Researcher: The surface this binder covers on liver-type fatty acid-binding protein from Takifugu rubripes spans a helical region and neighbouring strands and loops. It is largely hydrophobic, with some charged and polar side chains. The minibinder has 72 residues and three helices.

Target sequence: MSFSGKYQQVSQENFEPFMKAIGLPDEVIQQVKELKSTSEIEQNGNDFKITITTGPKVTVNKFTIGKETEMDTITGEKIKTVFHLDGNKLKVSLKGIESVTELADPNTITMTLGDVVYKTTSKRM

Starting binder: SLEELLREFEKELVDLIFELEREGKSEKEIYRILEEFMERFMDENGFSEESRREFRREMRQFLFYFYQFVLQ

Computed backbone of the complex, before any changes:
Amino acid sequence: MSFSGKYQQVSQENFEPFMKAIGLPDEVIQQVKELKSTSEIEQNGNDFKITITTGPKVTVNKFTIGKETEMDTITGEKIKTVFHLDGNKLKVSLKGIESVTELADPNTITMTLGDVVYKTTSKRM
Amino acid sequence: SLEELLREFEKELVDLIFELEREGKSEKEIYRILEEFMERFMDENGFSEESRREFRREMRQFLFYFYQFVLQ
């Protein structure tokens, strides 16, 4: 099953509680809460290229399921992680935040930090 | 107050991030500019060496989360 396609974010849950939990001030949260992302997923077997556009920013993530991926951060820190695919669920953990993407139409991304769960929903364009 | 200065600084930092991203600058160039902006803020407000290390740590964490979860 291929999950390749373009997706437009259509809803989110618990944005403000999640952003507060990671330390963003209220004024910043209000400034950015209406941003919506688009994403393009290109899948070839276990190889993924995911391009996300949020406001002016375009981010490209390339990885292979089960293999160590080194991610560059804005600060120059390099983070090593592994992306896992369990059925249609793409899983990764970064700095204590657990991310599960259900690859479907609509797809969902659930991000968990402690007891706070943030969820986005995107539909195929 | 210092709290008011920090809140104003964070709002200006986010405004600057969006401006630089709209200009299409690389992440490396953006971080250099943001770092210079943070250093000037600390210089202008007389931060001690201990306060500078703490502020840098906090602002780097802010930038990581902002880019990872707001701008991805």

Modeller: The structures here are computed, so every effect on binding is a prediction rather than a measurement. The binder's first helix runs from target Pro25 and Glu27 to Pro56 and Lys57, and its second meets target Lys57, Ile74 and Thr75. The third sets aromatic side chains against hydrophobic target residues such as Ile22, Val32 and Ile97.

Researcher: With that as the working design, does V70M make the binder less effective?

Modeller: Yes, predicted binding is weaker. Binder Val70, in the third helix, rests against target Met19 and Val32. Methionine keeps only Val32, and nearby binder Phe66 and Phe69 also lose contacts. Both side chains are hydrophobic, so the trouble may be shape or flexibility. Valine stays.

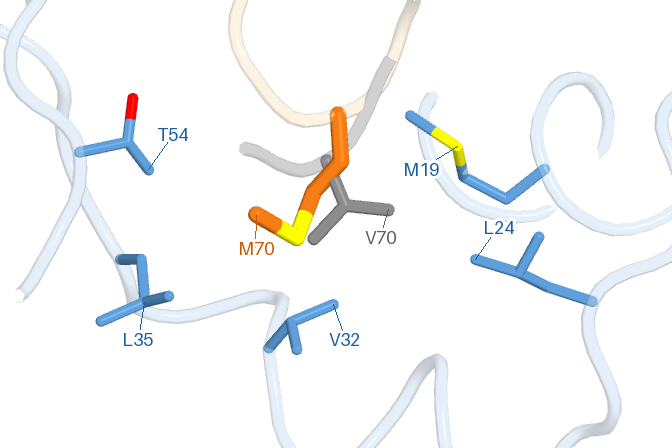
V70M, with the old side chain in gray, the new one in orange, and target residues including Met19 and Val32 in blue. In every panel, a dashed line is a polar contact in that particular model; the text counts only contacts that most of the models share.

Researcher: In which direction does E10M+K11Y+R22L push binding?

Modeller: Nowhere; the prediction stays put. Along the first helix, Met10 and Leu22 keep their predecessors' contacts with target Pro25 and Pro56, respectively. Binder Lys11 only grazes target Glu27, whereas tyrosine lies against Glu27 and Gln31. Binder Phe69 loses target Phe18 and Ile22, possibly offsetting that gain. None of these changes is kept.

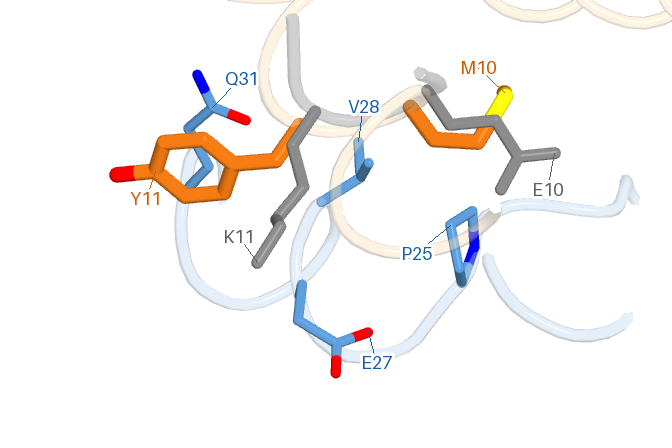
K11Y and E10M beside target Pro25, Glu27, Val28 and Gln31.

Researcher: I'm worried F18L might wreck binding. Should I be?

Modeller: No, it seems to leave predicted binding alone. Binder Phe18, in the first helix, spans target Val32, Leu35 and Pro56, while the smaller leucine reaches only Pro56. A new salt bridge from binder Lys11 to target Glu27 may compensate. The working design keeps phenylalanine.

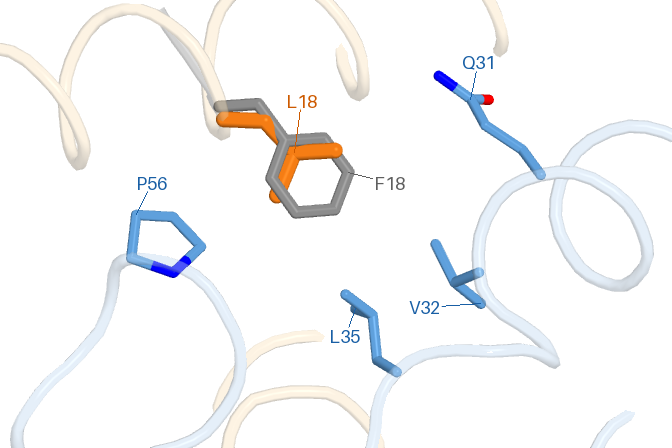
F18L with target Gln31, Val32, Leu35 and Pro56.

Researcher: Does V14Y+E21Q+L71Y render the binder less effective?

Modeller: Yes, far less effective in the prediction. In the working design, Val14 touches target Val28, Glu21 meets target Pro56 and Lys57, and Leu71, in the terminal loop, also meets Lys57. The variant cannot be placed reliably on the target, so there are no new contacts to read. The bulky tyrosines might crowd the interface, but this trial cannot single out a cause. All three changes are dropped.

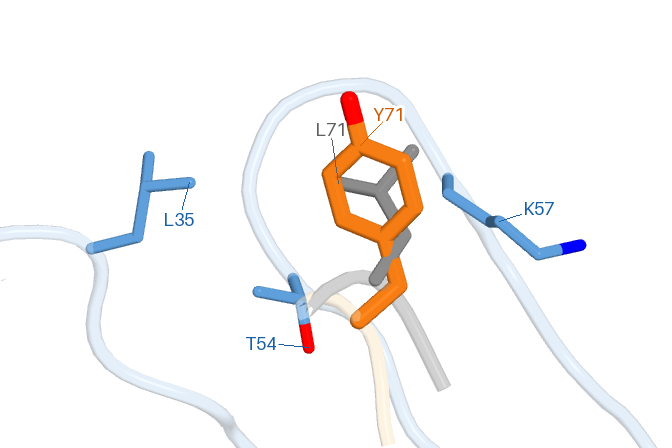
L71Y near target Leu35, Thr54 and Lys57.

Researcher: Which way does E27D+Y31F+Q68F move binding?

Modeller: It is predicted to hold level. In the second helix, Asp27 preserves glutamate's salt bridge to target Lys57, and Phe31 covers target Ile74 and Thr75 as tyrosine does. In the third, Gln68 merely brushes target Leu94, while phenylalanine sits against both Leu94 and Met71. That added hydrophobic contact comes with losses at binder Tyr65 and Phe69, and the set is not adopted.

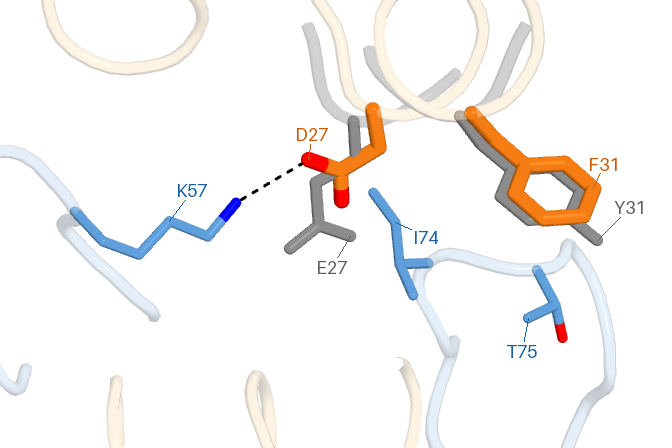
E27D and Y31F alongside target Lys57, Ile74 and Thr75.

Researcher: Should I worry that R60Y will hurt binding?

Modeller: A little, as binding is predicted to worsen slightly. Either side chain at this third-helix position touches target Thr75. Elsewhere, binder Leu71 gains a backbone hydrogen bond to target Thr54, and binder Phe69 loses target Phe18. These contacts don't clearly explain the decline. Arginine stays.

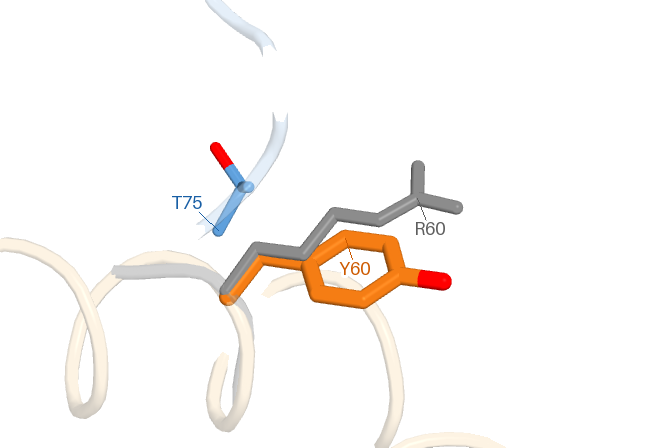
R60Y next to target Thr75.

Researcher: Does V70F make the binder less effective?

Modeller: No, it is expected to be about equally effective. The ring keeps valine's contacts with target Met19 and Val32 and extends to Phe15, Leu35 and Thr54. However, binder Arg60, Phe64 and Tyr65 lose contacts along the same helix. There appears to be room here, so size alone is unlikely to explain the methionine result. The working design retains valine.

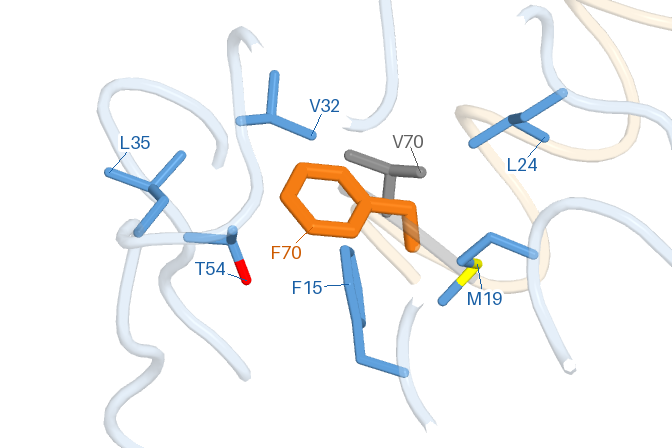
V70F among target Phe15, Met19, Val32, Leu35 and Thr54.

Researcher: In which direction does Y67V push binding?

Modeller: Downward, according to the prediction. Binder Tyr67, in the third helix, lies against target Lys57 and Ile74. Valine still touches both, but binder Glu27 loses target Ile74 and binder Arg60 loses target Thr75. The broad ring may support this part of the interface in a way a short side chain cannot. Tyrosine stays.

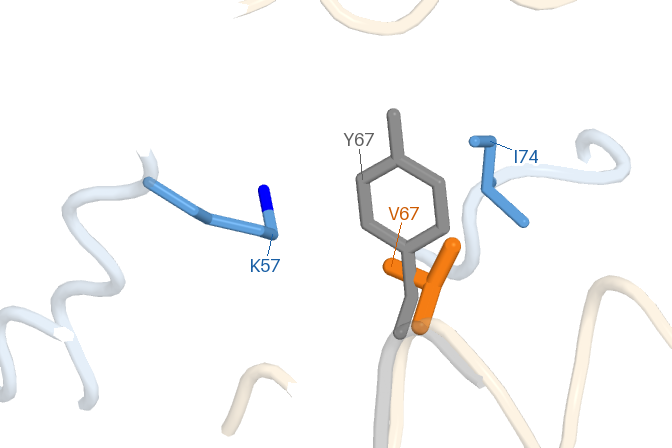
Y67V with target Lys57 and Ile74.

Researcher: I'm concerned D15T could damage binding. Should I be?

Modeller: No, computed binding hardly moves. Binder Asp15, in the first helix, hydrogen-bonds to target Gln31, which threonine scarcely reaches. That exposed-looking polar pairing may be worth little, or gains elsewhere may cover it, such as a hydrogen bond from binder Tyr65 to the backbone of target Lys95. The change is not carried forward.

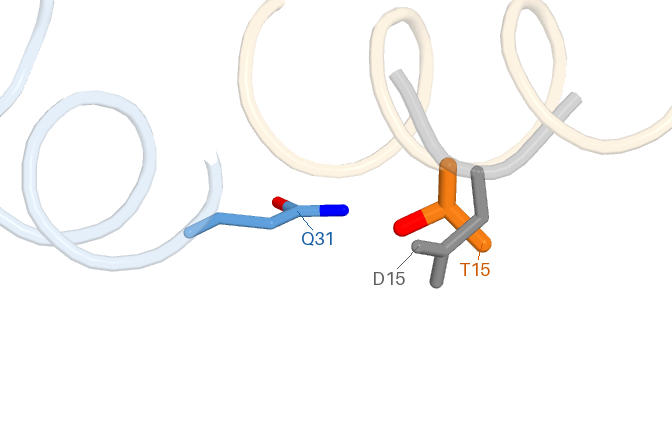
D15T beside target Gln31.

Researcher: Does K11V render the binder less effective?

Modeller: No, it is predicted to be more effective. Where lysine only skims target Glu27, valine settles against it, and binder Gln68 gains contact with target Leu94. Although lysine might seem the natural partner for a glutamate, it forms no salt bridge there in the starting design. A compact side chain may fit more snugly and give up less freedom on binding. K11V enters the working design.

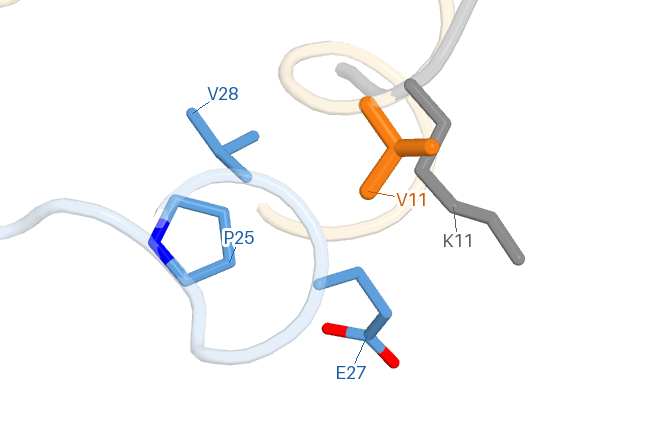
K11V near target Pro25, Glu27 and Val28.

Researcher: Which way does F69M push binding from there?

Modeller: Neither way, in the prediction. Binder Phe69, in the third helix, sits among target Phe18, Ile22 and Ile97. Methionine keeps these and also touches target Met19 and Met111, suggesting that a flexible hydrophobic chain can replace the ring. Meanwhile, binder Arg7 loses its salt bridge to target Glu27. Phenylalanine remains.

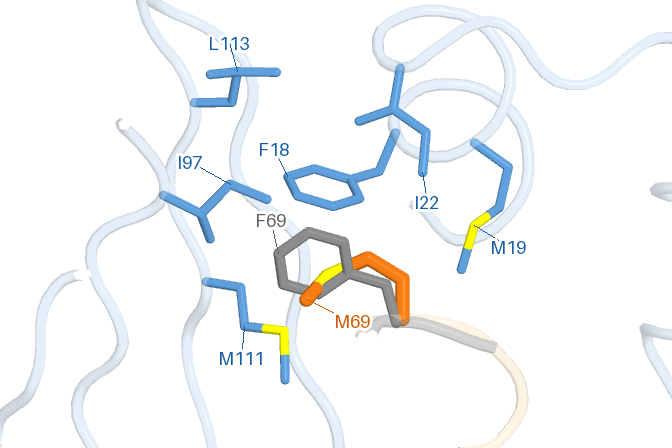
F69M among target Phe18, Met19, Ile22, Ile97 and Met111.

Researcher: I'm worried V11H might wreck binding. Should I be?

Modeller: Yes, in that binding is predicted to worsen. Histidine trades valine's contact with target Glu27 for packing and hydrogen bonding with target Gln31. Binder Arg7 loses both target Pro25 and its salt bridge to Glu27. The new bonds may not repay that disturbance, since polar groups must shed water to pair up. Val11 stays.

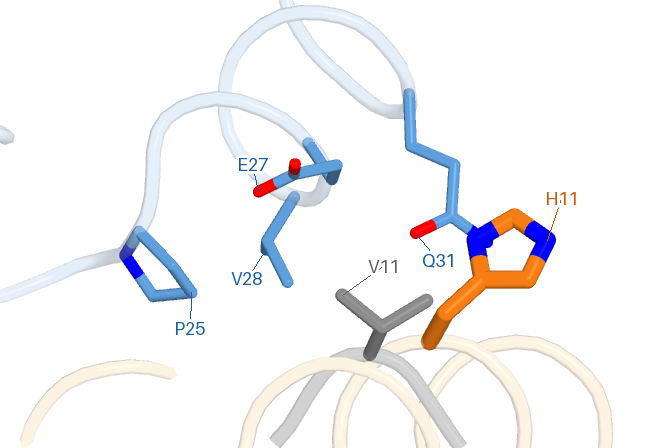
V11H with target Pro25, Glu27, Val28 and Gln31.

Researcher: Does F18Q+E27W+Y65F make the binder less effective?

Modeller: Yes, the predicted loss is large. In the working design, binder Phe18 covers target Val32, Leu35 and Pro56, binder Glu27 pairs with target Lys57, and binder Tyr65 touches target Ile22 and Ile97. No dependable bound arrangement emerges for the variant. Removing a hydrophobic contact and a salt bridge together could be too much, though the individual effects are unknown. The set is discarded.

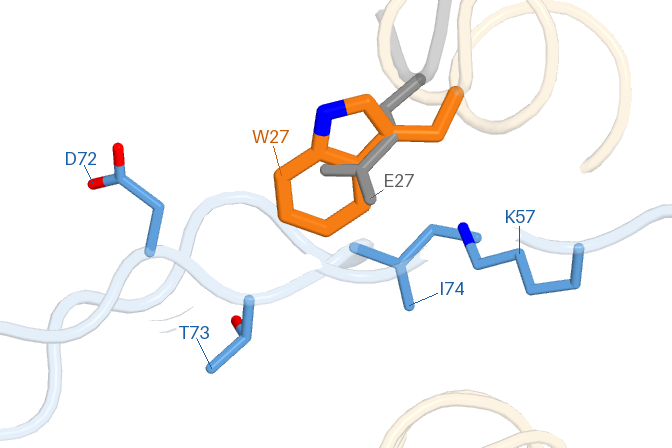
E27W near target Lys57, Asp72, Thr73 and Ile74.

Researcher: In which direction does E27D+E44R+Y65K push binding?

Modeller: Slightly upward, as modelled. Binder Asp27 keeps the salt bridge to target Lys57 and the contact with Ile74. Position 44, in the second helix, has no steady target contact before or after. Compared with tyrosine, Lys65 gives up target Ile97, keeps Ile22, reaches Leu24 and hydrogen-bonds to the Ile22 backbone. That bond plausibly helps, but the trial does not isolate it. All three changes join the working design.

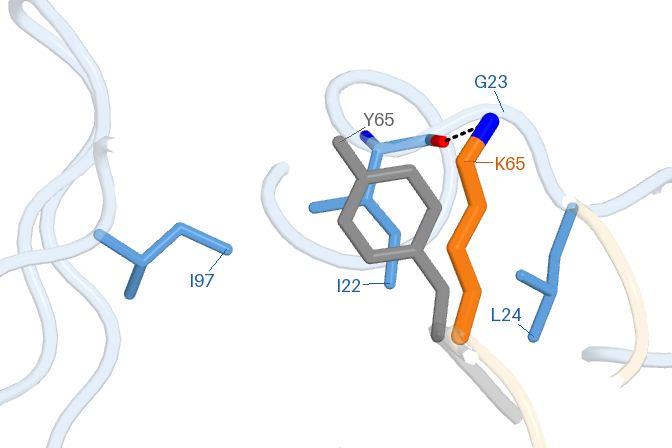
Y65K with target Ile22, Gly23, Leu24 and Ile97.

Researcher: Is there reason to worry about D15R?

Modeller: No, it seems to leave predicted binding alone. Arginine loses aspartate's hydrogen bond and makes only glancing contact with target Gln31. Together with the threonine trial, this suggests the bond is dispensable. With nothing gained, Asp15 stays.

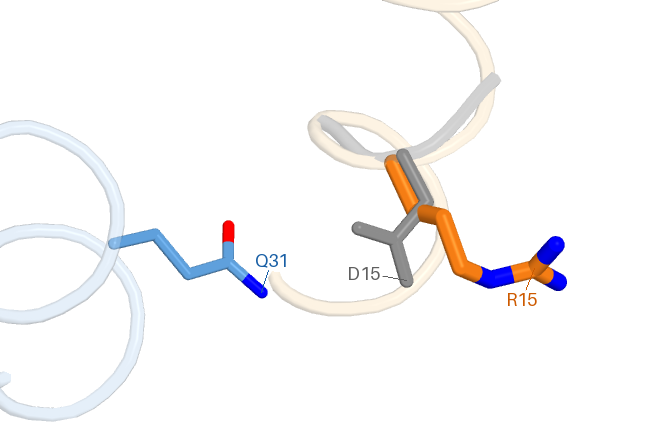
D15R next to target Gln31.

Researcher: Does F18S+F64N+Q68W render the binder less effective?

Modeller: No, about equally effective in the prediction. Binder Ser18 gives up the ring's hydrophobic contacts. Binder Phe64, in the third helix, lies against target Thr73, Ile79 and Lys95, whereas asparagine hydrogen-bonds to target Thr73, Thr75 and Glu77. Binder Trp68 covers target Met71 and Leu94, where glutamine only grazes the latter. Gains and losses may cancel, and the working design is unchanged.

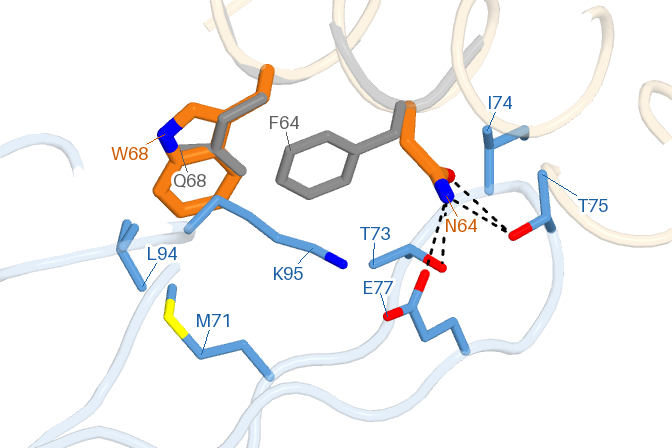
F64N and Q68W with target Met71, Thr73, Thr75, Glu77 and Leu94.

Researcher: Where does I30V take binding?

Modeller: Nowhere; computed binding stays about the same. Isoleucine and valine both touch target Ile74 from the second helix, so the extra carbon appears to matter little. Isoleucine is retained.

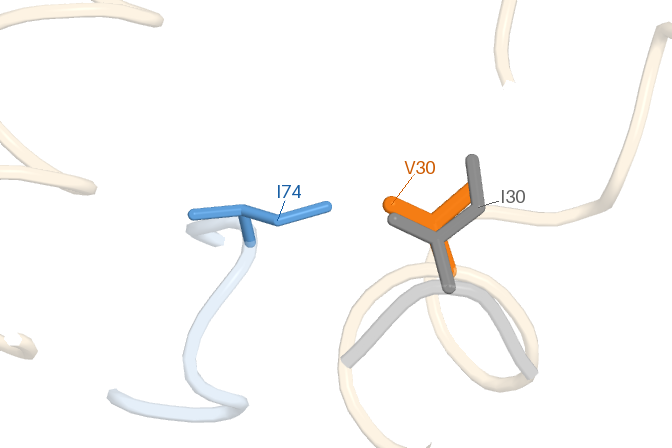
I30V beside target Ile74.

Researcher: I'm worried Y31A might spoil binding. Should I be?

Modeller: No, little effect is predicted. Binder Tyr31 covers target Ile74 and Thr75, while alanine hardly reaches Ile74. This ring seems to contribute less than binder Tyr67, even though both touch the same target isoleucine. The change is not kept.

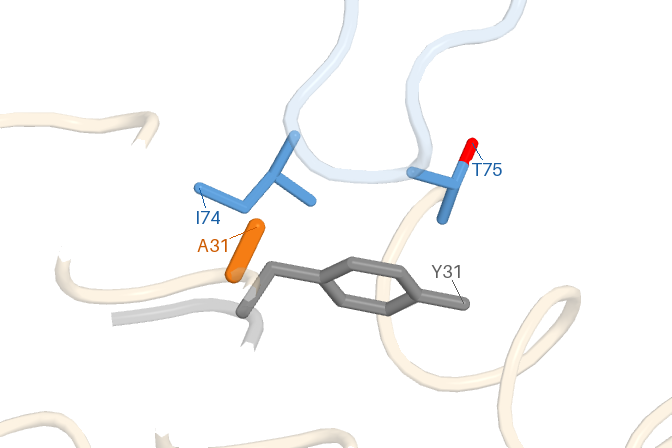
Y31A with target Ile74 and Thr75.

Researcher: Does V14T make the binder less effective?

Modeller: No, it is predicted to be slightly more effective. In the working design, Val14 touches target Val28 and Gln31. Threonine keeps only Val28, and binder Arg7 loses target Pro25. Threonine preserves valine's branched shape with a hydroxyl in place of a methyl, but no new hydrogen bond to the target appears, so the contacts leave the gain unexplained. V14T is carried forward.

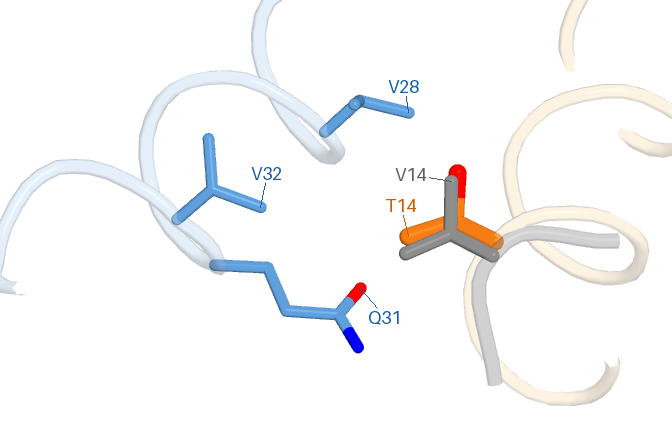
V14T near target Val28, Gln31 and Val32.

Researcher: Which design comes out best overall?

Modeller: The one carrying K11V+V14T+E27D+E44R+Y65K. Its predicted binding is far better than the starting binder's, and its interface is modelled with confidence.

Final binder: SLEELLREFEVELTDLIFELEREGKSDKEIYRILEEFMERFMDRNGFSEESRREFRREMRQFLFKFYQFVLQ

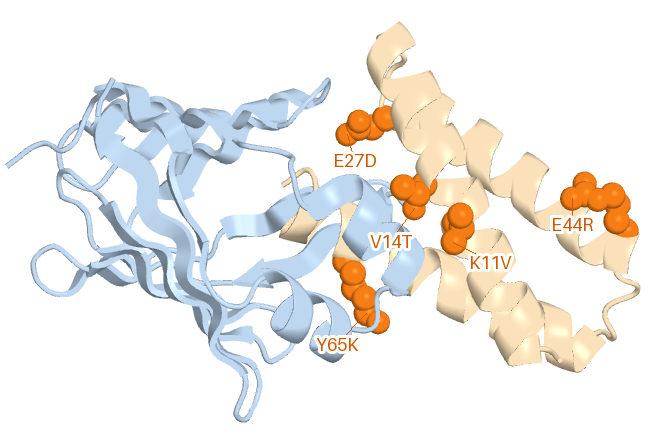
The whole final complex, with the target in pale blue, the binder in pale orange, and side chains that differ from the start as orange spheres.

Researcher: So what does this target want from a binder?

Modeller: The predictions favor a largely hydrophobic third helix at the centre of the interface. Binder Phe62 and Phe66 cover target Leu24, Val28 and Val32. Binder position 69 takes phenylalanine or methionine against target Phe18, Ile22 and Ile97, and position 70 takes valine or phenylalanine against target Met19 and Val32. At binder position 67, tyrosine is favored over valine beside target Lys57 and Ile74.

Along the first helix, they favor small branched side chains: Val11 against target Glu27 and, slightly, Thr14 against target Val28. Complementary charges flank the hydrophobic centre, with binder Arg7 pairing with target Glu27, and binder Glu21 and Asp27 with target Lys57. Binder Lys65 bonds to the backbone of target Ile22, though its support comes only from a combined trial. Binder positions 15, 30 and 31 tolerate the substitutions tried, and position 18 accepts leucine.

The predictions argue against methionine at binder position 70, valine at 67, histidine at 11 and, mildly, tyrosine at 60. They argue most strongly against V14Y+E21Q+L71Y and F18Q+E27W+Y65F, each of which adds aromatic bulk while removing an acidic side chain near target Lys57. Extra contacts at one position often come with losses elsewhere, so a change is best judged across the whole interface.